The target is an SDR family NAD(P)-dependent oxidoreductase from Mycobacteroides abscessus, and the sequence used here may represent just one of its domains. The binding site spans two helices, both carrying exposed aspartates, and the edge of a β-strand. The binder is an antibody Fv.

Target sequence: MRVNPSEPRLVVVTGAGSGIGRATAMRFAKRGAHVVVTDLDLDTAIETVDLILAMGRNASAVQLDVTDPAHWADVARYVSIEYGVPDVLVNNAGIALGGPFLKLTPADWDRLL

Starting antibody: VH: EVQLQESGPSLVKPSQTLSLTCSVTGDSVTSGYWSWIRKFPGNKLEYMGYIGASGYSLYHPSLKSRISITRDTSKNQYYLQLNSVTTEDTATYYCARSSGDYWGQGTSVTVSS VL: DIVLTQSPATLSVTPGDSVSLSCRASQSIYKGLHWYQQKSHESPRLLIKYANELLSGIPSRFSGSGSGTDFTLSINSVETEDFGMYFCQQAIVYLVTFGGGTKLEIK

Predicted starting complex, target first:
Amino acid sequence: MRVNPSEPRLVVVTGAGSGIGRATAMRFAKRGAHVVVTDLDLDTAIETVDLILAMGRNASAVQLDVTDPAHWADVARYVSIEYGVPDVLVNNAGIALGGPFLKLTPADWDRLL
Amino acid sequence: EVQLQESGPSLVKPSQTLSLTCSVTGDSVTSGYWSWIRKFPGNKLEYMGYIGASGYSLYHPSLKSRISITRDTSKNQYYLQLNSVTTEDTATYYCARSSGDYWGQGTSVTVSS
Amino acid sequence: DIVLTQSPATLSVTPGDSVSLSCRASQSIYKGLHWYQQKSHESPRLLIKYANELLSGIPSRFSGSGSGTDFTLSINSVETEDFGMYFCQQAIVYLVTFGGGTKLEIK
């Protein structure tokens, strides 16, 4: 069996406490990525993490208000220190960031701040 | 209205297992996540872990070798087992919905010879 | 881990006084801080979510402020039912952690 060498190792998903964001987080987790599940409400992010852990995969929960650039900067710094530079950022939470759905390389993560 | 109530022994001998029950009414243990939190003498609170809607549990790293959180969905109850207790496990034990939006009354447990 | 330091440990006041309780985080947690009240022989009660969001049913004399590392719970004109323990909780990452508490007591 051939392994895809570009498979993501670390993924951040916004608005991942429910709905499409939750489903997206679970899909990346099934592919073997560590998923940083973010949501405005930490409790719903934890619920998604529980579902991912129940599949035998890896995830962590981080509260994030996507409408606040200072909060983004704090979370980006936290994720970089605790987990490293994400391979993929899925902005599921909305339009407040000027581009509601981005795919990012590690270099792109540095540009977000 | 959501109500939680702890039950179990008030005195446990060192090296034994502490077993507590949380009975939940007004909500289902199969939705959200459900926590055990304890308060030591001197008023220090420690989050011990949770059981999620999936039935998967996640624990504080310092406890994970001797803690188990399980549930019985037919009784709408969830349980704490803490193995190999010492006098340092003397505390008031609370069950809580999520990270603490509803709490039980608490049950005082003393670990003593 | 994120450490929360509450000060003062004990605050003695007369009913009618206005007070501020401090919670300091070891690293920025933005507004991811909750405040709880615990009266003697009662369980903790959630007062404020996310630094400044007062829960329904909590008296308006309670308010929260701060972001980053420094947070304040304010009680305007303390009433006799307000005496007890106050705890902060970081709510930015799992595993959540609590501060050491401040005891508000009658002078």
């Amino acid at each position: 069996m051939r392994v895809n060498p570009s498979e993501p190792r670390l993924v951040v998903v916004t608005g991942a406490g429910s709905g499409i964001g939750r489903a997206t987080a679970m899909r990346f987790a099934k592919r073997g990525a560590h998923v940083v599940v973010t949501d405005l409400d930490l409790d719903t992010a934890i619920e998604t993490v529980d579902l991912i852990l129940a599949m035998g995969r890896n995830a962590s929960a981080v509260q994030l208000d996507v409408t606040d650039p200072a909060h983004w900067a704090d979370v980006a710094r936290y994720v970089s220190i605790e987990y490293g530079v994400p391979d993929v950022l899925v902005n599921n939470a909305g339009i407040a960031l000027g581009g509601p759905f981005l795919k990012l390389t590690p270099a792109d993560w540095d540009r977000l701040l | 209205e959501v109500q939680l109530q702890e039950s179990g022994p008030s005195l446990v001998k060192p090296s034994q297992t502490l077993s507590l029950t949380c009975s939940v009414t007004g909500d289902s243990v199969t939705s959200g996540y459900w926590s055990w939190i304890r308060k030591f003498p001197g008023n220090k609170l420690e989050y011990m872990g949770y059981i999620g809607a999936s039935g998967y549990s996640l624990y504080h790293p310092s406890l994970k070798s001797r803690i188990s959180i399980t549930r019985d969905t037919s009784k709408n109850q969830y349980y704490l087992q803490l193995n190999s207790v010492t006098t340092e496990d003397t505390a008031t034990y609370y069950c809580a919905r999520s990270s603490g939006d509803y709490w039980g009354q608490g049950t005082s447990v003393t670990v003593s010879s | 881990d994120i450490v929360l330091t509450q000060s003062p440990a004990t605050l003695s006041v007369t009913p009618g006084d206005s007070v501020s309780l401090s919670c300091r985080a070891s690293q920025s947690i933005y507004k991811g801080l909750h405040w709880y009240q615990q009266k003697s022989h009662e369980s903790p009660r959630l007062l404020i979510k996310y630094a400044n969001e007062l829960l329904s049913g909590i008296p308006s004399r309670f308010s929260g402020s701060g972001s980053g590392t420094d947070f304040t719970l304010s009680i305007n004109s303390v009433e006799t039912e307000d005496f007890g323990m106050y705890f902060c909780q970081q709510a930015i990452v799992y595993l959540v952690t609590f501060g050491g508490g401040t005891k508000l007591e009658i002078k």

All structures here are computed, so every effect on binding is a prediction rather than a measurement. Antibody residues carry the prefix H: (heavy) or L: (light) and are numbered sequentially along each chain. Residues without a prefix belong to the target.

At the start, the heavy chain covers the first helix, with H:Tyr33 hydrogen-bonding to Asp43 and CDR-H2 to Asp50. In the light chain, CDR-L1 meets Asp68, His71 and Asp74, while CDR-L3 pairs with the strand backbone at Gln63. This design is the current lead until a candidate outranks it.

The first candidate, H:S54A, ranks about level with the start. H:Ser54 in CDR-H2 bonds to Asp50 through both its hydroxyl and its backbone. Alanine keeps only the backbone bond, which suggests that the hydroxyl is dispensable. The edit is not kept.

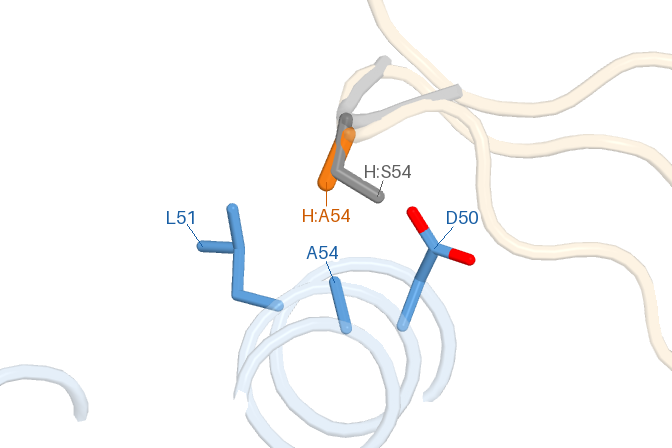
H:S54A beside Asp50, Leu51 and Ala54, with the old side chain in gray, the new one in orange and target residues in blue. Here and below, any dashes link polar atoms that lie close in one sampled model; a bond that most other predictions lack is treated as absent in the text.

With L:Q27I, predicted binding is essentially unchanged. L:Gln27 in CDR-L1 only grazes Tyr78, and isoleucine finds no consistent partner, so little is lost or gained. The current lead stands.

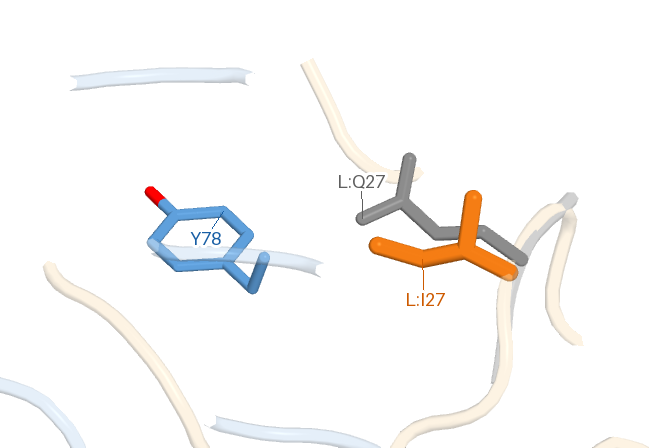
L:Q27I near Tyr78.

Combining H:S99P, L:Q27S and L:Y30R is predicted to impair binding severely. H:Ser99 and L:Gln27 had only marginal contacts, whereas L:Tyr30 hydrogen-bonded to Asp68 and lay against Asp68 and His71. The candidate cannot be placed reliably on the target, and this result alone does not identify the edit responsible.

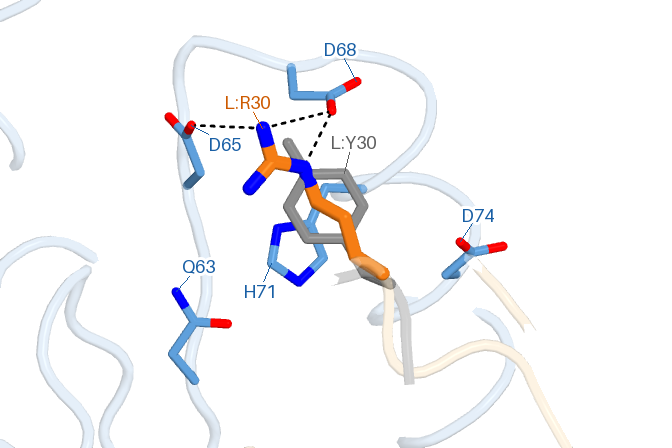
L:Y30R with Gln63, Asp65, Asp68, His71 and Asp74.

L:Y30R on its own ranks far worse, again with no dependable binding mode. This one edit is therefore enough to account for the previous loss. Arginine might seem a natural partner for nearby aspartates, but its charge apparently cannot replace a rigid ring that both packs and positions a hydrogen-bond donor. The tyrosine stays.

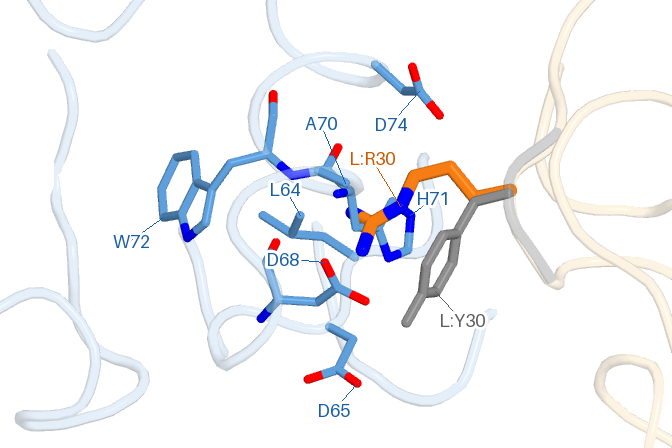
L:Y30R laid onto the earlier design's pose, among Asp65, Asp68, Ala70, His71 and Asp74.

When H:S54A is paired with L:Y94Q, the modelled interface improves. L:Tyr94 in CDR-L3 simply rested on Ile46. Glutamine keeps that contact and adds a hydrogen bond to the backbone of Ala61, a good use of an amide beside an exposed strand edge. H:Ala54 gives up the hydroxyl bond but touches Leu51, and H:Tyr56 gains a backbone bond to Asp50, although some packing is lost elsewhere. Since H:S54A alone was neutral, the glutamine is the likelier source of the gain. Both edits enter the current lead.

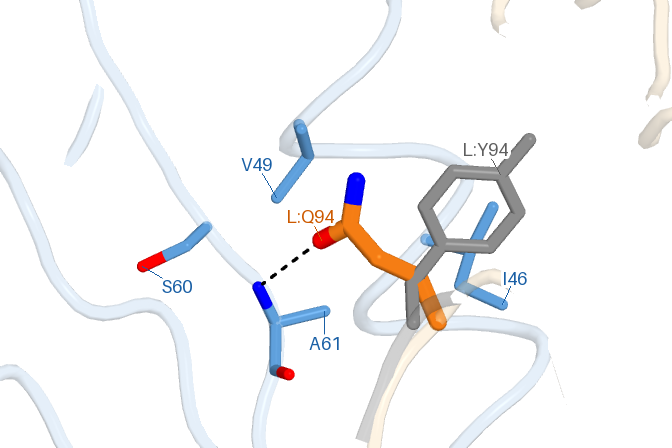
L:Y94Q with Ile46, Val49, Ser60 and Ala61.

The candidate carrying H:Y56S, L:S28G and L:G32I is expected to be a stronger binder. H:Tyr56 lay across Leu53 and Ala54. The smaller serine retains the backbone bond to Asp50 and the Leu53 contact, and adds hydrogen bonds to the Asp50 side chain and the backbones of Asp50 and Ala54. In CDR-L1, L:Gly32 hardly reached Gln63, whereas isoleucine fills the space against Gln63 and His71.

Meanwhile, L:Gly28 forfeits serine's bond to Asp74, and L:Tyr50 loses its bonds to Asp41 and Leu42, while framework residue L:Ile2 comes to rest on Tyr78. The new bonds and packing plausibly outweigh the losses, though no single edit can be credited. All three are carried forward.

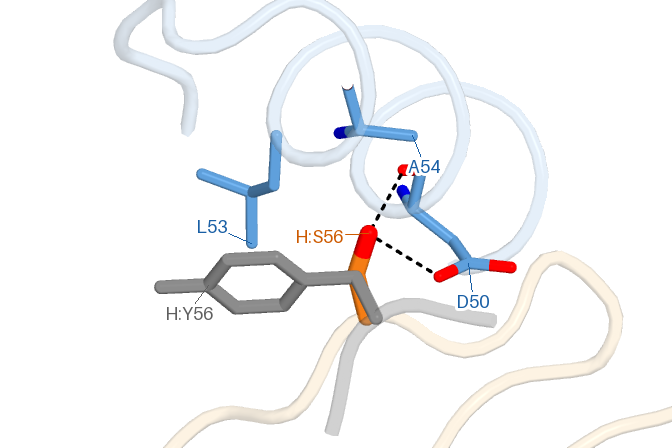
H:Y56S with Asp50, Leu53 and Ala54.

Applied to this lead, L:Q27I ranks better. Glutamine only brushed Tyr78 and Ile81, but isoleucine now packs against both and against Arg77, a largely nonpolar patch that suits a branched hydrocarbon. The same edit did nothing earlier, so the intervening changes probably brought the patch within reach. A neutral edit can be worth revisiting once its surroundings change, and this one joins the current lead.

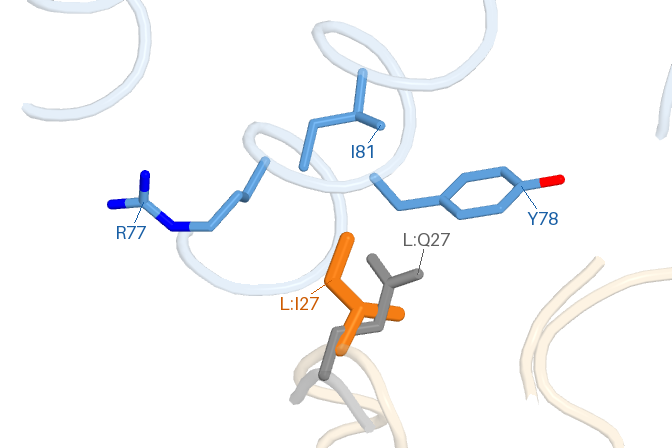
L:Q27I with Arg77, Tyr78 and Ile81.

With H:L58E and L:Y30W, the modelled interface deteriorates. Tryptophan reproduces the tyrosine's contacts with Asp68, Ala70, His71 and Asp74, and glutamate packs on Leu53, which leucine scarcely reached. The losses lie elsewhere: H:Ser56 lets go of the Ala54 backbone, L:Val93 leaves Val62, and L:Gln94 loses its backbone pairing with Ala61. A bulkier ring or an extra negative charge near an acidic surface could be responsible, and neither edit is kept.

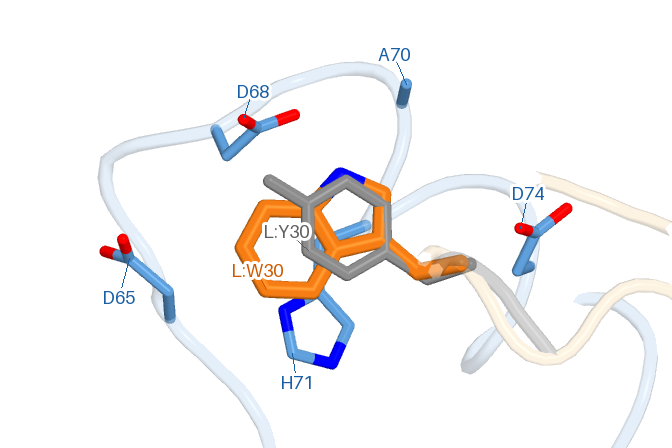
L:Y30W with Asp65, Asp68, Ala70, His71 and Asp74.

H:A54P leaves the ranking about where it was. Proline has no backbone NH to offer Asp50, and the neighbouring H:Ala53 and H:Ser56 also lose bonds to that residue. In exchange, the ring packs on the target's Asp50, Leu51 and Ala54, and H:Tyr50 gains a hydrogen bond to Asp50. The trade appears even, so alanine remains.

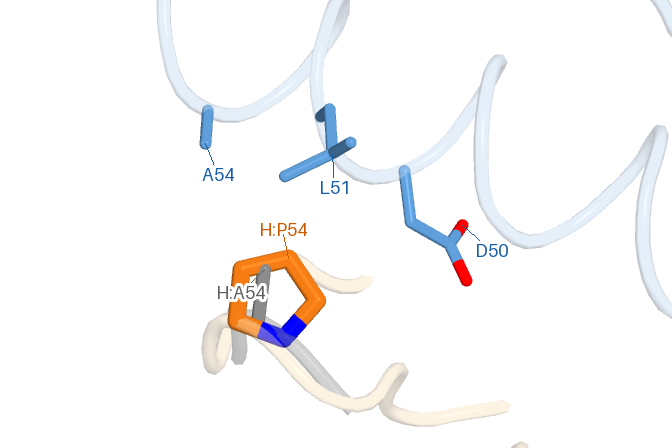
H:A54P with the target's Asp50, Leu51 and Ala54.

Together, H:A53N, L:Y30N and L:Y50T are expected to give a much weaker binder. The antibody shifts on the target. H:Asn53 meets Asp74 and Arg77 instead of Asp50, L:Asn30 abandons the tyrosine's site for Asn58, and L:Thr50 loses even a faint contact with Gln63. H:Tyr33 also comes away from Asp43. Removing the L:Tyr30 ring is a plausible cause, but the three effects cannot be separated. The current lead is unchanged.

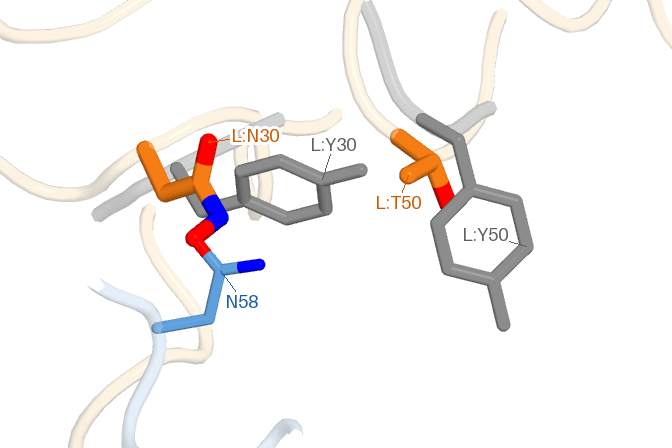
L:Y30N and L:Y50T with the target's Asn58, the old binder laid onto the new pose.

The pair L:V93I and L:Q94Y ranks far below the current lead. Isoleucine touches Val62 and Tyr78 just as valine did. Tyrosine keeps the Ile46 contact and the backbone pairing with Ala61, but loses glutamine's additional bond to Ala61 and its packing on Ser60 and Ala61. Packing gained elsewhere, on Leu53 and Val75, does not compensate. This supports a role for L:Gln94, although crowding by the larger L:Ile93 may contribute. Both edits are dropped.

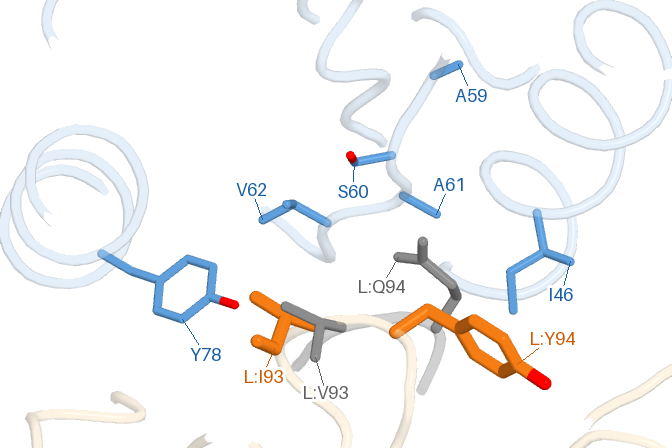
L:Q94Y and L:V93I with Ile46, Ala59, Ser60, Ala61, Val62 and Tyr78.

H:A54V with H:S57H makes no appreciable difference to predicted binding. Valine preserves the backbone bond to Asp50 and adds some packing there, while histidine, like the serine before it, only skims Leu53. Both positions seem tolerant, and the current lead stays as it is.

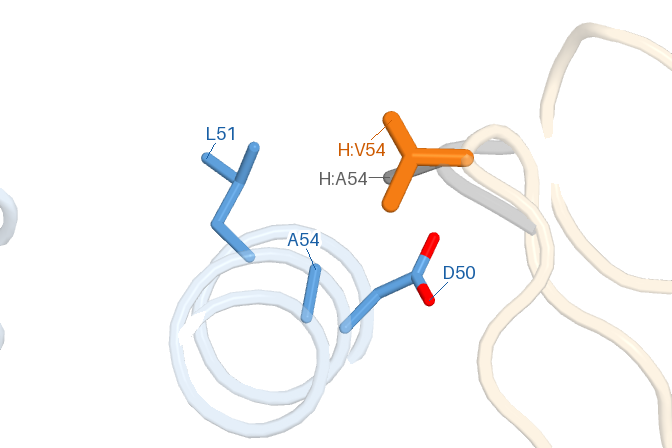
H:A54V with the target's Asp50, Leu51 and Ala54.

H:G52S is predicted to impair binding. Glycine had little direct contact with Asp50, and serine forms a hydrogen bond to it, but the backbone bonds from H:Ala53, H:Ala54 and H:Ser56 all disappear. Glycine probably provides the room or backbone shape that lets the loop cradle the carboxylate. Unlike the earlier proline, serine brings no new packing to offset the loss, and it is not adopted.

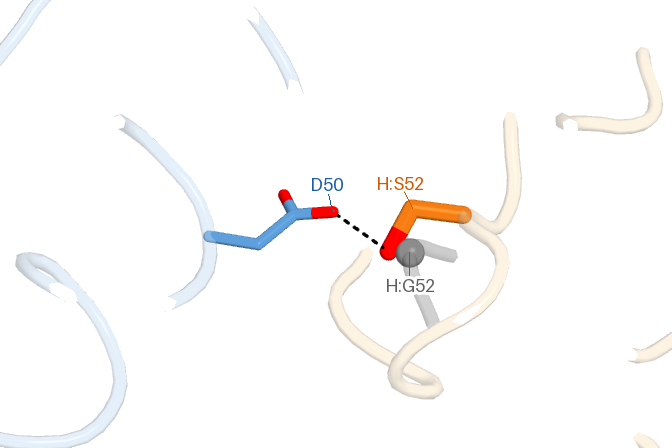
H:G52S beside Asp50.

For H:Y50I, L:Y30T and L:I92Y, the modelled interface deteriorates sharply. Previously, H:Tyr50 packed on Ile46, L:Tyr30 engaged Asp68 and the adjoining helix, and L:Ile92 paired with the Gln63 backbone. No trustworthy pose emerges to show what replaces these contacts. The result fits a need for the L:Tyr30 ring without isolating it, and the edits are discarded.

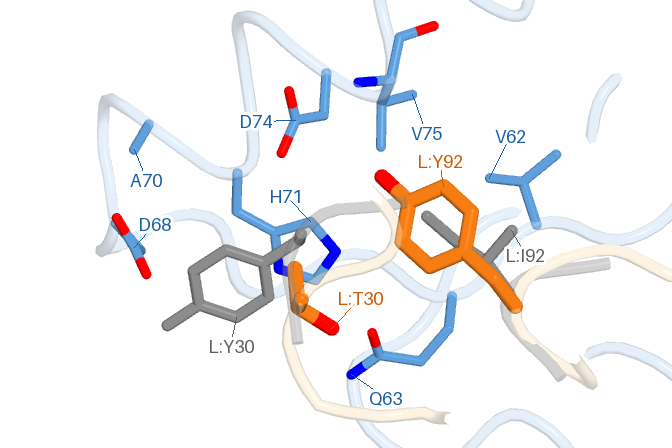
L:I92Y and L:Y30T with Val62, Gln63, Asp68, Ala70, His71, Asp74 and Val75.

The combination H:Y50I, H:A53R and L:G28A ranks much worse. Arginine forms a salt bridge with Glu47, and L:Ala28 packs on Asp74, which glycine only grazed. However, H:Arg53 lacks alanine's backbone bond to Asp50, H:Ile50 largely loses Ile46, and the bonds from H:Tyr33 to Asp43 and H:Ser56 to Ala54 break. An exposed salt bridge seems a poor exchange for this close fit, so the current lead holds.

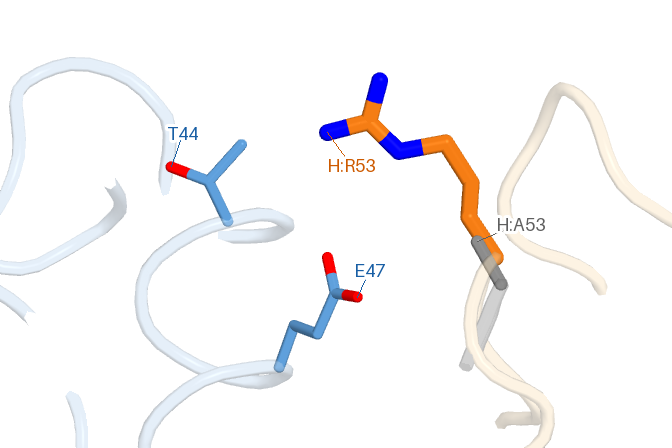
H:A53R with Thr44 and Glu47, the old binder laid onto the new pose.

H:Y33V, L:Y30L and L:V93M together are predicted to weaken binding greatly. The edits remove two tyrosines that combined packing with a hydrogen bond to an aspartate, something neither valine nor leucine can do, and lengthen the side chain that sat on Val62 and Tyr78. The complex is too uncertain to apportion the loss, and none of the edits is retained.

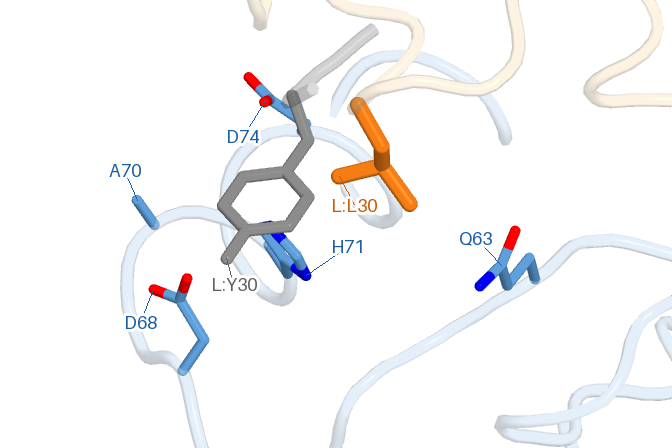
L:Y30L with Gln63, Asp68, Ala70, His71 and Asp74.

The best design overall carries H:S54A, H:Y56S, L:Q27I, L:S28G, L:G32I and L:Y94Q. It ranks far better than the start, and its interface is modelled with confidence.

Final antibody: VH: EVQLQESGPSLVKPSQTLSLTCSVTGDSVTSGYWSWIRKFPGNKLEYMGYIGAAGSSLYHPSLKSRISITRDTSKNQYYLQLNSVTTEDTATYYCARSSGDYWGQGTSVTVSS VL: DIVLTQSPATLSVTPGDSVSLSCRASIGIYKILHWYQQKSHESPRLLIKYANELLSGIPSRFSGSGSGTDFTLSINSVETEDFGMYFCQQAIVQLVTFGGGTKLEIK

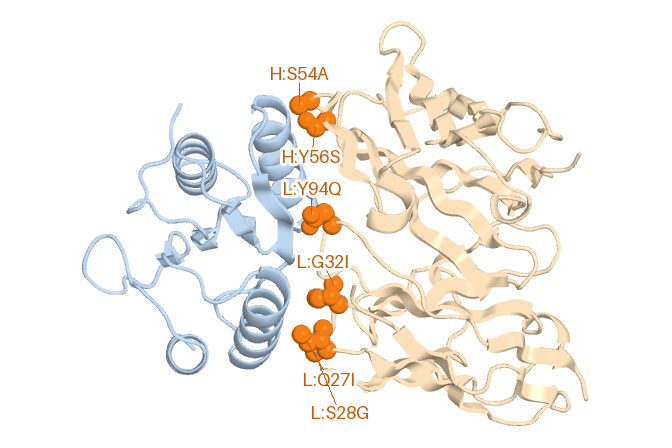
The whole final complex, with the target in pale blue, the binder in pale orange and side chains that differ from the start as orange spheres.

Against this target, the predictions favor tyrosines that pack while bonding to aspartates: L:Tyr30 at Asp68 and, on less direct evidence, H:Tyr33 at Asp43. Around Asp50 they favor a compact CDR-H2 loop with H:Gly52, H:Ala53 and H:Ser56, while H:54 accepts several small residues. Along the strand, they favor backbone pairing through L:Ile92 and an amide at L:94 that reaches Ala61. Nonpolar packing completes the interface, with H:Tyr50 on Ile46, L:Val93 on Val62 and Tyr78, L:Ile32 on Gln63 and His71, and L:Ile27 on Arg77, Tyr78 and Ile81.

The clearest changes to avoid are arginine at L:30 and serine at H:52. Combinations that replace the interface tyrosines or enlarge H:Ala53 also rank poorly. Although the site is acidic, the models favor close fit and well-placed hydrogen bonds over added positive charge.